# A helical minibinder for a Succinivibrionaceae TIGR04076 family protein

The starting design was an 85-residue minibinder that lay with its second and third helices against the target, a TIGR04076 family protein from Succinivibrionaceae.

Target sequence: MPANNENIKITVVEKRGKRGCDYCHRVGDVYDYAKDAGKLCPWMLTVANMYITKLRDGHTFSRGPEVPDGAVTFCCPDPRVMNIFQIEYTGKIEDKDHK

Starting binder: SMKDILANEMRAKLNELREEIKDDPDFADILESIDLVDELVEFQKEQLKNPGDLKDFLDVIEAMVLPFLRERIAEERRRKKRRNN

All structures here were modelled, and every effect on binding came from a calculation, with nothing measured.

On binder helix 2, L36, V37, L40 and F43 covered a surface formed by target R16, C75, P77, P79, M82 and I84, while Q44 hydrogen-bonded to the backbone of target T73 and C75. The following loop passed target F61 and R63. On helix 3, binder D53 and D56 formed salt bridges with target K54, and a hydrophobic stripe from F57 to F68 met target W43, T46, V47, M50, P77 and P79.

Each design was compared with the parent sequence, the best found up to that point.

## 1. K3N/D53N/F68M

K3N/D53N/F68M was predicted to impair binding severely. Binder D53 had formed a salt bridge with target K54; asparagine kept hydrogen bonds to K54 and H59 but lacked the charge. Methionine at binder position 68 still touched target W43 and exchanged R80 for P79. Position 3 had no steady contact. Losing the charge pair or the aromatic ring could each have been costly.

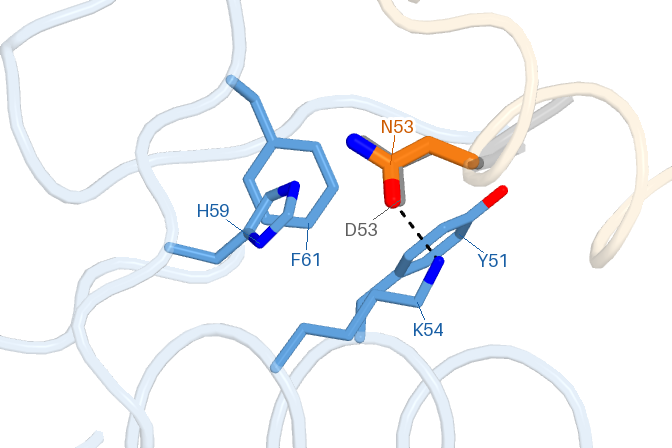
D53N beside target Y51, K54, H59 and F61, with the old side chain gray, the new one orange and target residues blue. Each close-up shows one of several predicted models, with close polar atoms joined by dashes; the text follows the consensus of the predictions, so the two can differ.

## 2. F43N/D53E

With F43N/D53E, predicted affinity fell sharply, and the complex could not be modelled reliably. Binder F43 had covered target R16, C75 and I84, a largely nonpolar patch that a small amide would probably fill poorly. D53E kept the charge but lengthened a side chain already placed against target K54 and H59.

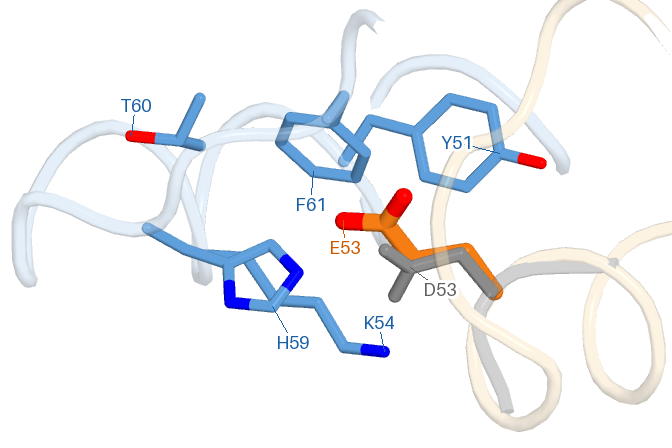
D53E near target Y51, K54, H59, T60 and F61, with the variant laid onto the earlier design's pose.

## 3. L40W/N50L

L40W/N50L was predicted to improve binding and became the parent sequence. Binder L40 had rested on target C75, P77, P79 and M82. Tryptophan kept C75 and turned toward R16, T73, F74 and I84, while binder F43 lost its hold on R16 and C75. Binder loop position 50 only grazed target H59 before and after, so the broad indole ring was the likelier, though unproven, source of the gain.

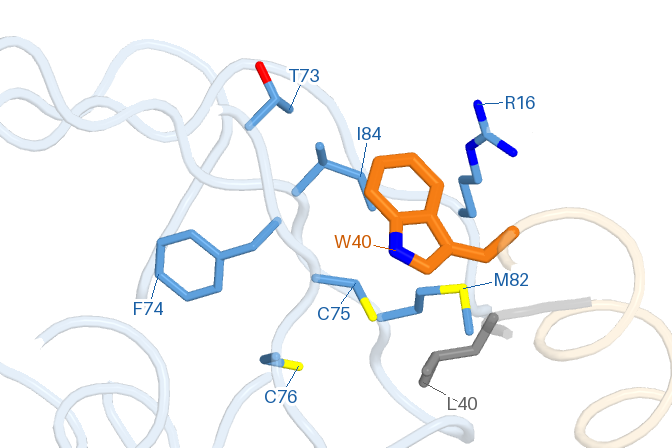
L40W among target R16, T73, F74, C75, C76, M82 and I84.

## 4. W40Q/L48Q/R72M

Predicted affinity rose with W40Q/L48Q/R72M, and all three edits joined N50L in the parent sequence. Binder Q40 lay against target C75, P77 and M82 and hydrogen-bonded to the backbone of C76 and D78. An amide can satisfy exposed main-chain groups that leucine merely covers. Binder Q48 traded packing on target F61 for a hydrogen bond to the T73 backbone, and R72M removed a positive charge from beside target R80. Each edit plausibly contributed.

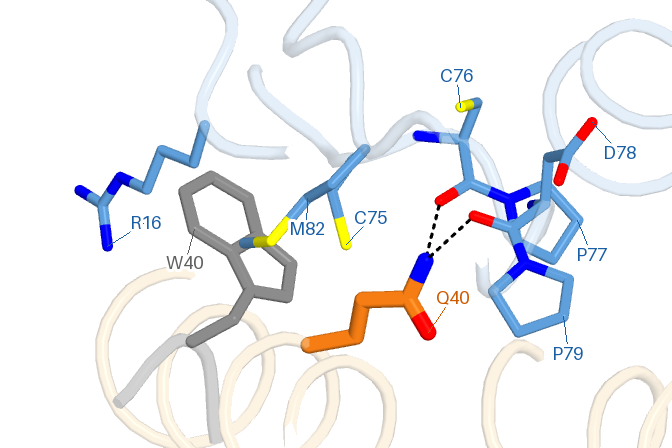
W40Q beside target R16, C75, C76, P77, D78, P79 and M82.

## 5. V37T/F43D/G52F

V37T/F43D/G52F was expected to hurt badly and gave no dependable binding mode. In the parent sequence, binder F43 sat on target R16, F74, C75, M82 and I84, where a carboxylate would probably be costly to bury. Threonine also added polarity where binder V37 met target P79, and G52F put a bulky ring where the binder had only brushed target K54.

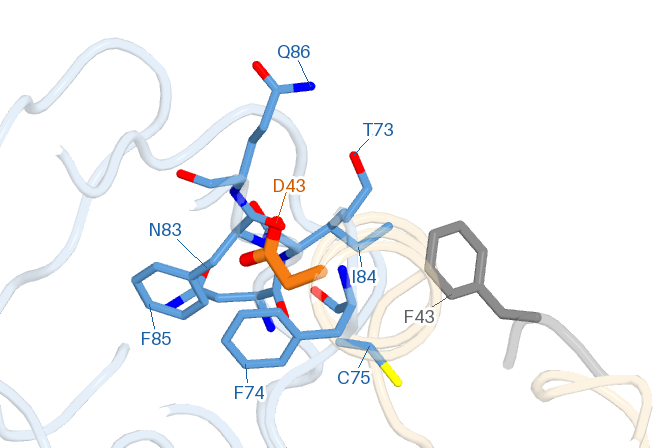
F43D near target T73, F74, C75, N83, I84, F85 and Q86, with the variant laid onto the earlier design's pose.

## 6. L36M/F43Y/E75R

L36M/F43Y/E75R was expected to reduce affinity greatly. Binder L36 had nestled against target G17, P79, R80 and M82, whereas methionine reached only R16. Binder Y43 left the phenylalanine's patch and skimmed target E66, V67 and T73. The binder shifted, and its Q40 lost the bond to target C76. Position 75 of the binder made no steady contact, which pointed to the two helix 2 edits.

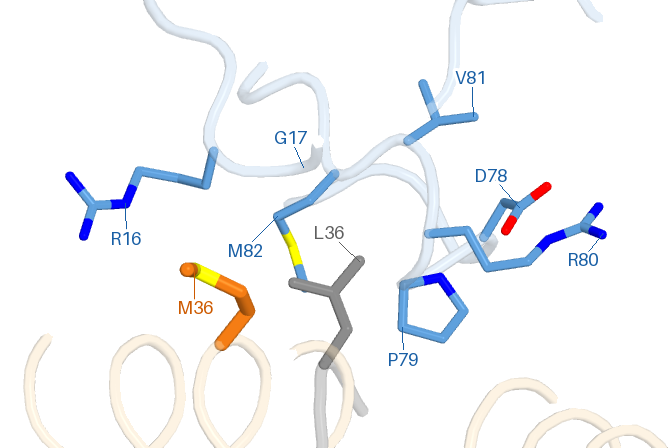
L36M with target R16, G17 and the D78 to M82 stretch.

## 7. Q40V/E76Q

A large drop in predicted affinity followed Q40V/E76Q. Binder V40 still touched target C75 and M82, but its short hydrocarbon side chain could not bond to the backbone of C76 or D78. Binder L36 also came away from target G17, P79 and R80. Since binder position 76 had no steady contact, losing the glutamine at 40 was the probable cause.

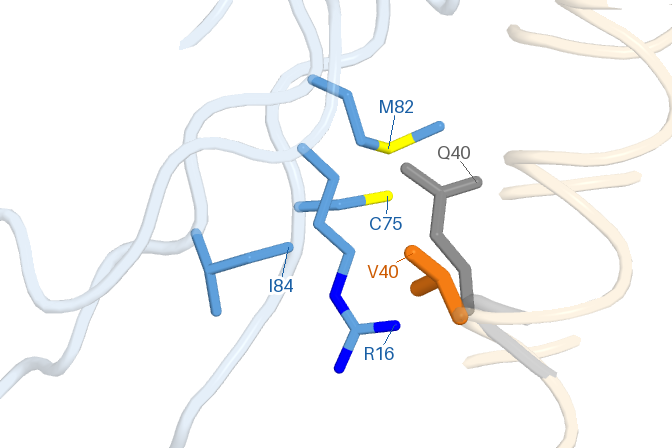
Q40V near target R16, C75, M82 and I84, with the old binder laid onto the new pose.

## 8. E32D/L50F/D56M

E32D/L50F/D56M was predicted to be harmful. The shorter binder D32 barely reached target K18, which glutamate had held in a salt bridge. Binder M56 spread over target M50, Y51, K54 and F61 but gave up the charge pair with K54, and binder F50 remained peripheral. The binder moved, loosening L36 from the target's P79 loop. The added packing apparently did not make up for these losses.

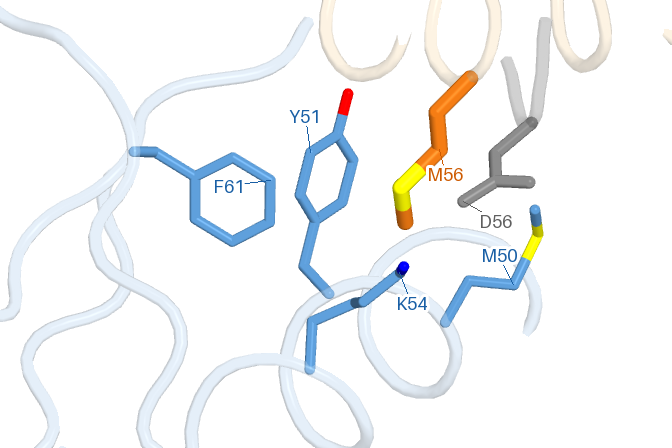
D56M against target M50, Y51, K54 and F61.

## 9. K49H/D56S

Predicted affinity fell with K49H/D56S. Binder K49 had only skirted target F61 and R63; histidine settled on S62, with a backbone hydrogen bond. Binder S56 kept contact with target M50 but lost the salt bridge to K54. The pose changed, and binder L36 again left target G17, P79 and R80. The two edits' effects could not be separated.

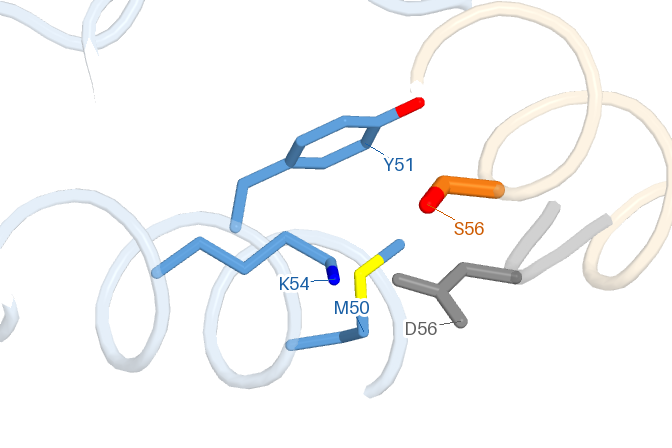
D56S beside target M50, Y51 and K54.

## 10. Q47R/L69E

Q47R/L69E was predicted to be very harmful, leaving no trustworthy model of the complex. Binder Q47 had leaned on target T73, and binder L69 on target P79. Both edits put charge at packing positions, and glutamate seemed a particularly poor partner for a nonpolar proline ring.

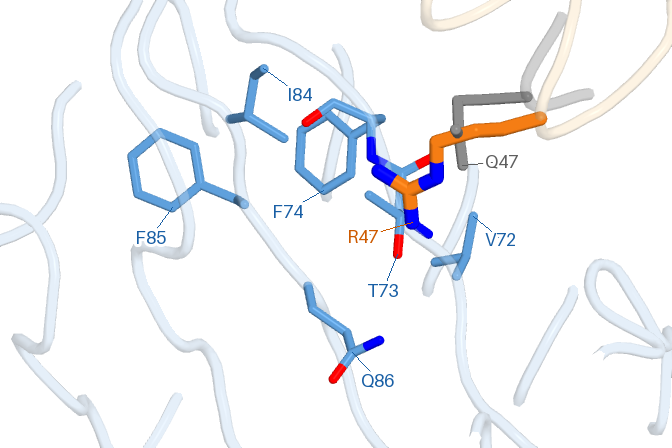
Q47R near target V72, T73, F74, I84, F85 and Q86, with the variant laid onto the earlier design's pose.

## 11. L36F/F43H

L36F/F43H was expected to reduce affinity drastically, and the binder's placement became uncertain. Phenylalanine may have been too bulky for the space that binder L36 occupied between target G17 and the P79 loop. Histidine kept a ring at binder position 43, but a smaller, more polar one, probably less suited to target F74, M82 and I84.

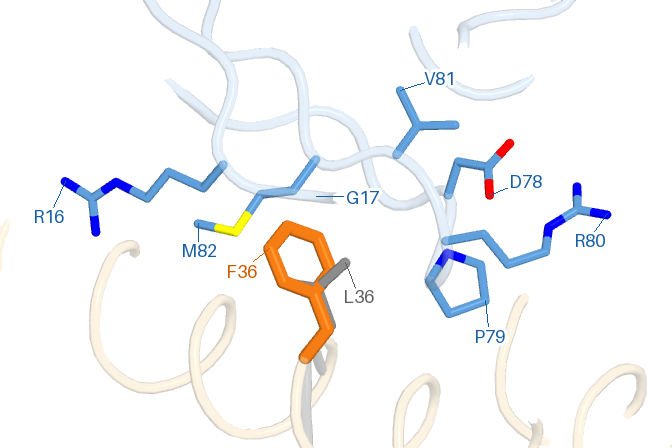
L36F near target R16, G17 and D78 to M82, with the variant laid onto the earlier design's pose.

## 12. E32V/Q44Y/L50F

E32V/Q44Y/L50F was predicted to impair binding strongly. Binder Q44 had hydrogen-bonded to target Y51 and the C75 backbone while packing on F74 and C75. Tyrosine only rested against Y51. Binder V32 lost the salt bridge to target K18, and binder F50 gained contact with target H59. Exchanging well-placed polar bonds for peripheral packing looked unfavorable.

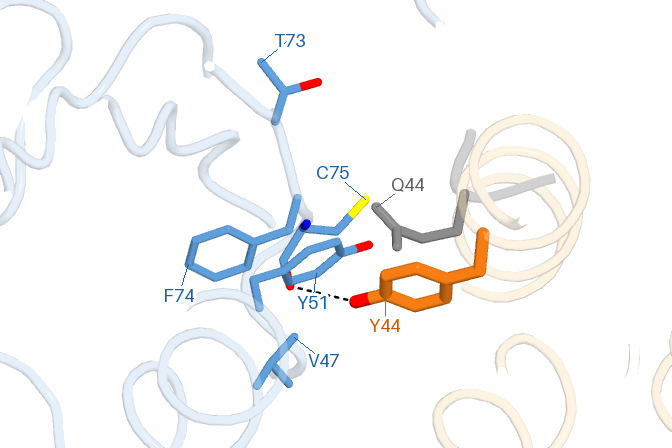
Q44Y among target V47, Y51, T73, F74 and C75.

## 13. E32D/Q44F

E32D/Q44F was expected to hurt. Here binder D32 preserved the salt bridge with target K18. Binder F44, which has no side-chain donor or acceptor, lost the glutamine's hydrogen bonds and hardly touched target Y51 and T73. The binder shifted, and its L36 left the target's P79 loop. With the charge pair intact, Q44F was the stronger suspect.

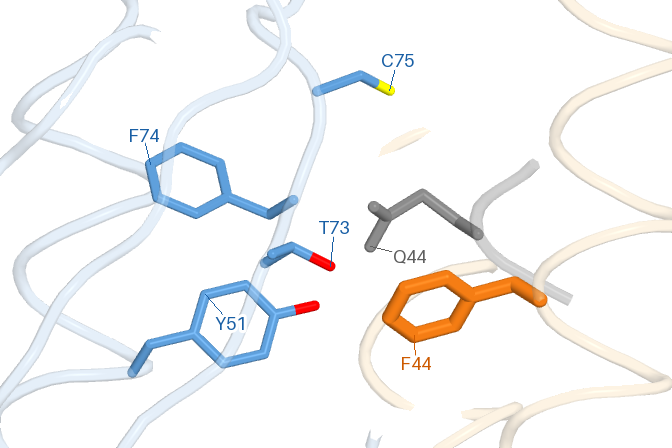
Q44F near target Y51, T73, F74 and C75.

## 14. L36D/Q48E/M64L

Predicted affinity fell steeply with L36D/Q48E/M64L. Binder D36 retained only target P79 from the leucine's contacts, and binder Q40 lost its bond to target D78. Binder E48 exchanged the target T73 backbone for a hydrogen bond to Y51 and a salt bridge with R63. Binder L64 added target W43 and P77 to its contact with T46. These gains were probably outweighed by putting a short acid in a hydrophobic slot.

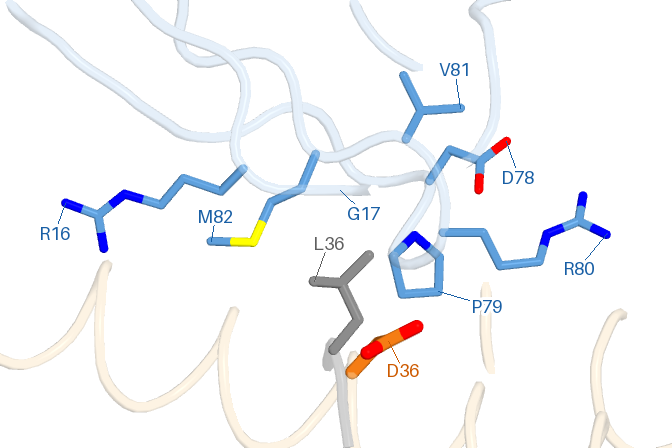
L36D with target R16, G17 and the D78 to M82 stretch.

## 15. Q40K/F43W/F57Y

Q40K/F43W/F57Y was predicted to impair binding. Binder K40 kept the bonds to the backbone of target C76 and D78 and added V81. Binder W43 covered much the same patch as before, exchanging target R16 for T73. Binder Y57 bonded to the target C75 backbone but left P77. The contacts did not readily explain the decline, although burying a charge or a hydroxyl can cost more than its bonds repay.

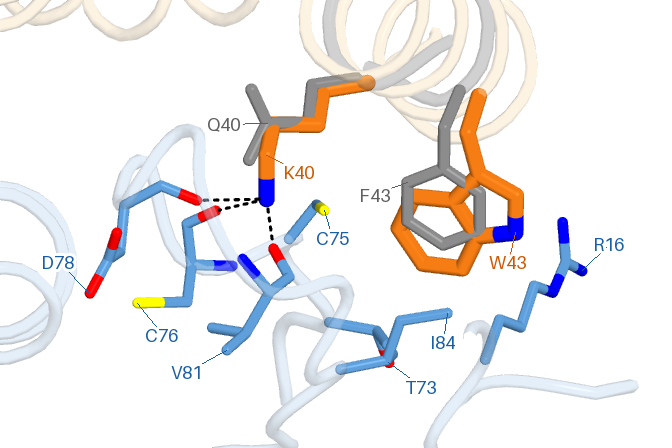
Q40K and F43W with target R16, T73, C75, C76, D78, V81 and I84.

## 16. Q40Y/V65I/F68P

Q40Y/V65I/F68P was expected to reduce affinity substantially. In a shifted pose, binder Y40 turned toward target F74, C75 and I84, bonding to the C75 backbone in place of C76 and D78. Binder I65 and P68 both lost target W43, and proline probably distorted helix 3. Tryptophan had been accommodated at position 40 earlier, so bulk there was not a sufficient explanation.

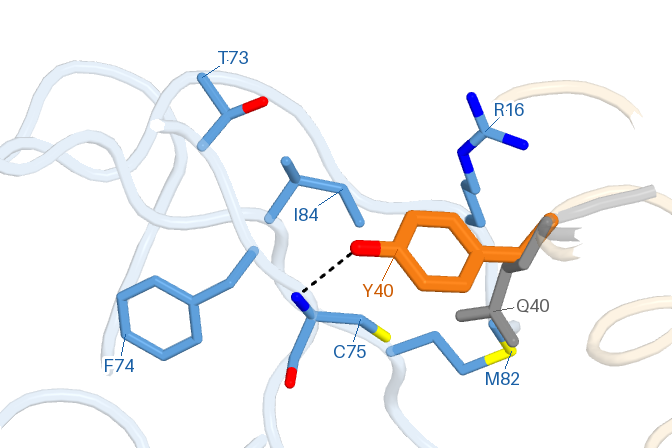
Q40Y near target R16, T73, F74, C75, M82 and I84, with the old binder laid onto the new pose.

## 17. Q44Y/L50F

Q44Y/L50F was predicted to be highly harmful. Binder Y44 bonded to the backbone of target T73 and F74 but lost the glutamine's links to Y51 and C75. Binder F50 made no steady contact, and L36 slipped from the target's P79 loop. This was design 12 without E32V, so the large loss did not require breaking the salt bridge to target K18.

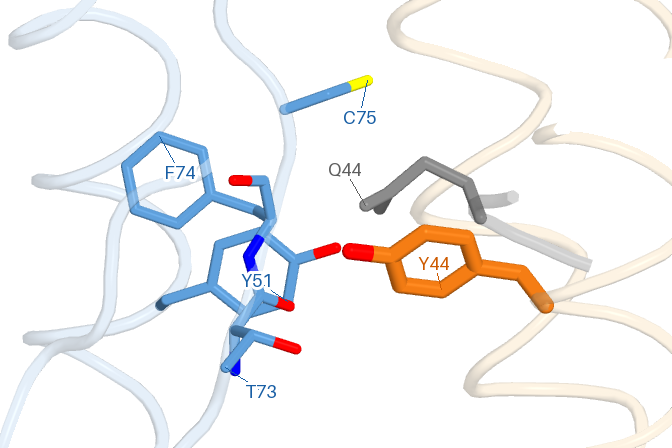
Q44Y beside target Y51, T73, F74 and C75.

## 18. E20Q/S33E/F57Y

E20Q/S33E/F57Y lowered predicted affinity. Binder E33 kept the serine's contact with target P79 and gained a salt bridge with R80, while position 20 stayed clear of the interface. As in design 15, binder Y57 bonded to the target C75 backbone and lost P77, which binder V60 also left. Weaker packing on that proline may have outweighed the new polar bonds.

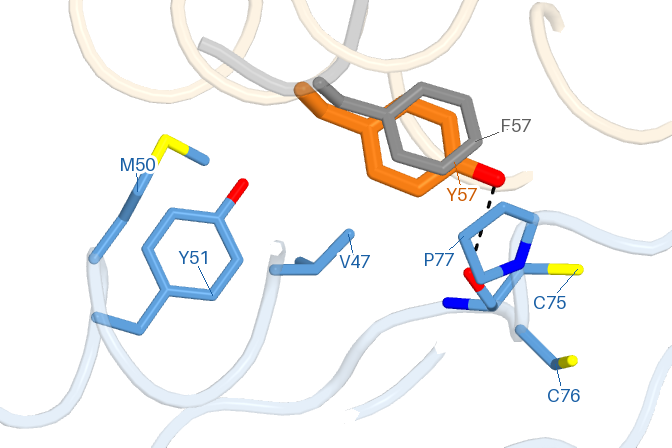
F57Y among target V47, M50, Y51, C75, C76 and P77.

## 19. D56S/F68W

D56S/F68W was predicted to be harmless but offered no gain, and was not carried forward. Binder S56 stayed on target M50 and replaced the salt bridge to K54 with a hydrogen bond. Binder W68 covered target W43, P79 and R80, as phenylalanine had. Unless tryptophan masked a loss, the charge at position 56 was dispensable, which cast suspicion on K49H in design 9.

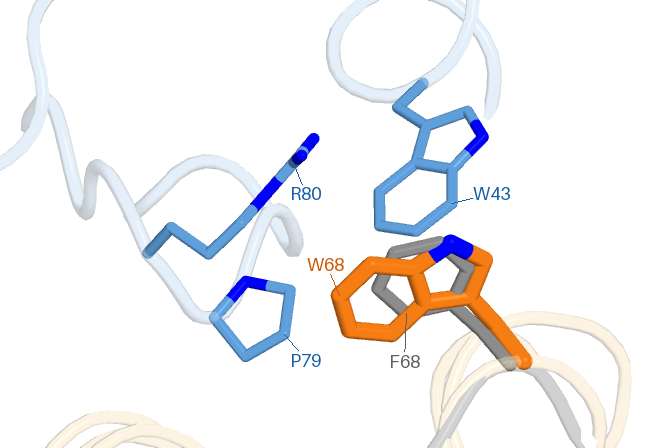
F68W against target W43, P79 and R80.

## The best design and what the target wants

Design 4 was the best overall, differing from the start by L40Q/L48Q/N50L/R72M. Its predicted binding was far better than the starting design's, and its interface was modelled with confidence.

Final binder: SMKDILANEMRAKLNELREEIKDDPDFADILESIDLVDEQVEFQKEQQKLPGDLKDFLDVIEAMVLPFLREMIAEERRRKKRRNN

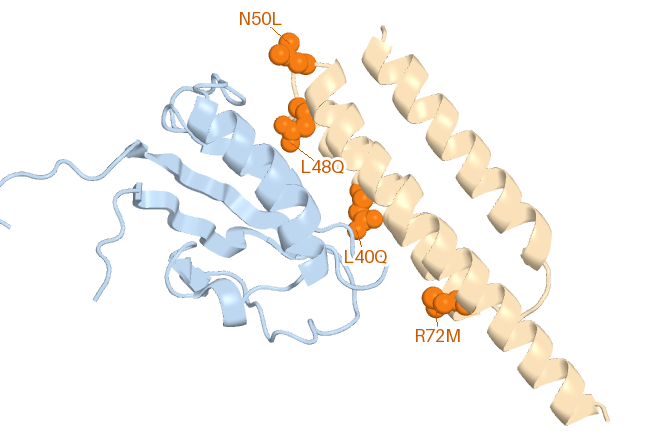
The final complex, with the target pale blue, the binder pale orange and side chains that differ from the start as orange spheres.

Most edits were tested in groups, so the preferences at single positions were inferred. The predictions favored a binder that met the target's C75 to M82 stretch with both hydrophobic packing and hydrogen bonds to the backbone. Glutamine did best at binder position 40, reaching target C76 and D78, and at 44, linking target Y51 and C75. The best design also had Q48 on the target T73 backbone and no positive charge at position 72, near target R80.

Around these, the predictions favored leucine at binder position 36, whose contact with the target's P79 loop was lost in many weaker designs, and phenylalanine at 43, over target F74, M82 and I84. Helix 3 did best with F57, V60 and V65 on target P77, L69 on target P79, and phenylalanine or tryptophan at 68 beside target W43. Binder D53, paired with target K54 and H59, appeared worth keeping, while D56 seemed more negotiable.

The predictions argued against small or polar replacements for binder F43, aromatic rings at 44, valine at 40, tyrosine at 57, acids at the hydrophobic positions 36 and 69, and proline within helix 3. New salt bridges at the rim did not rescue designs that disturbed the central contacts.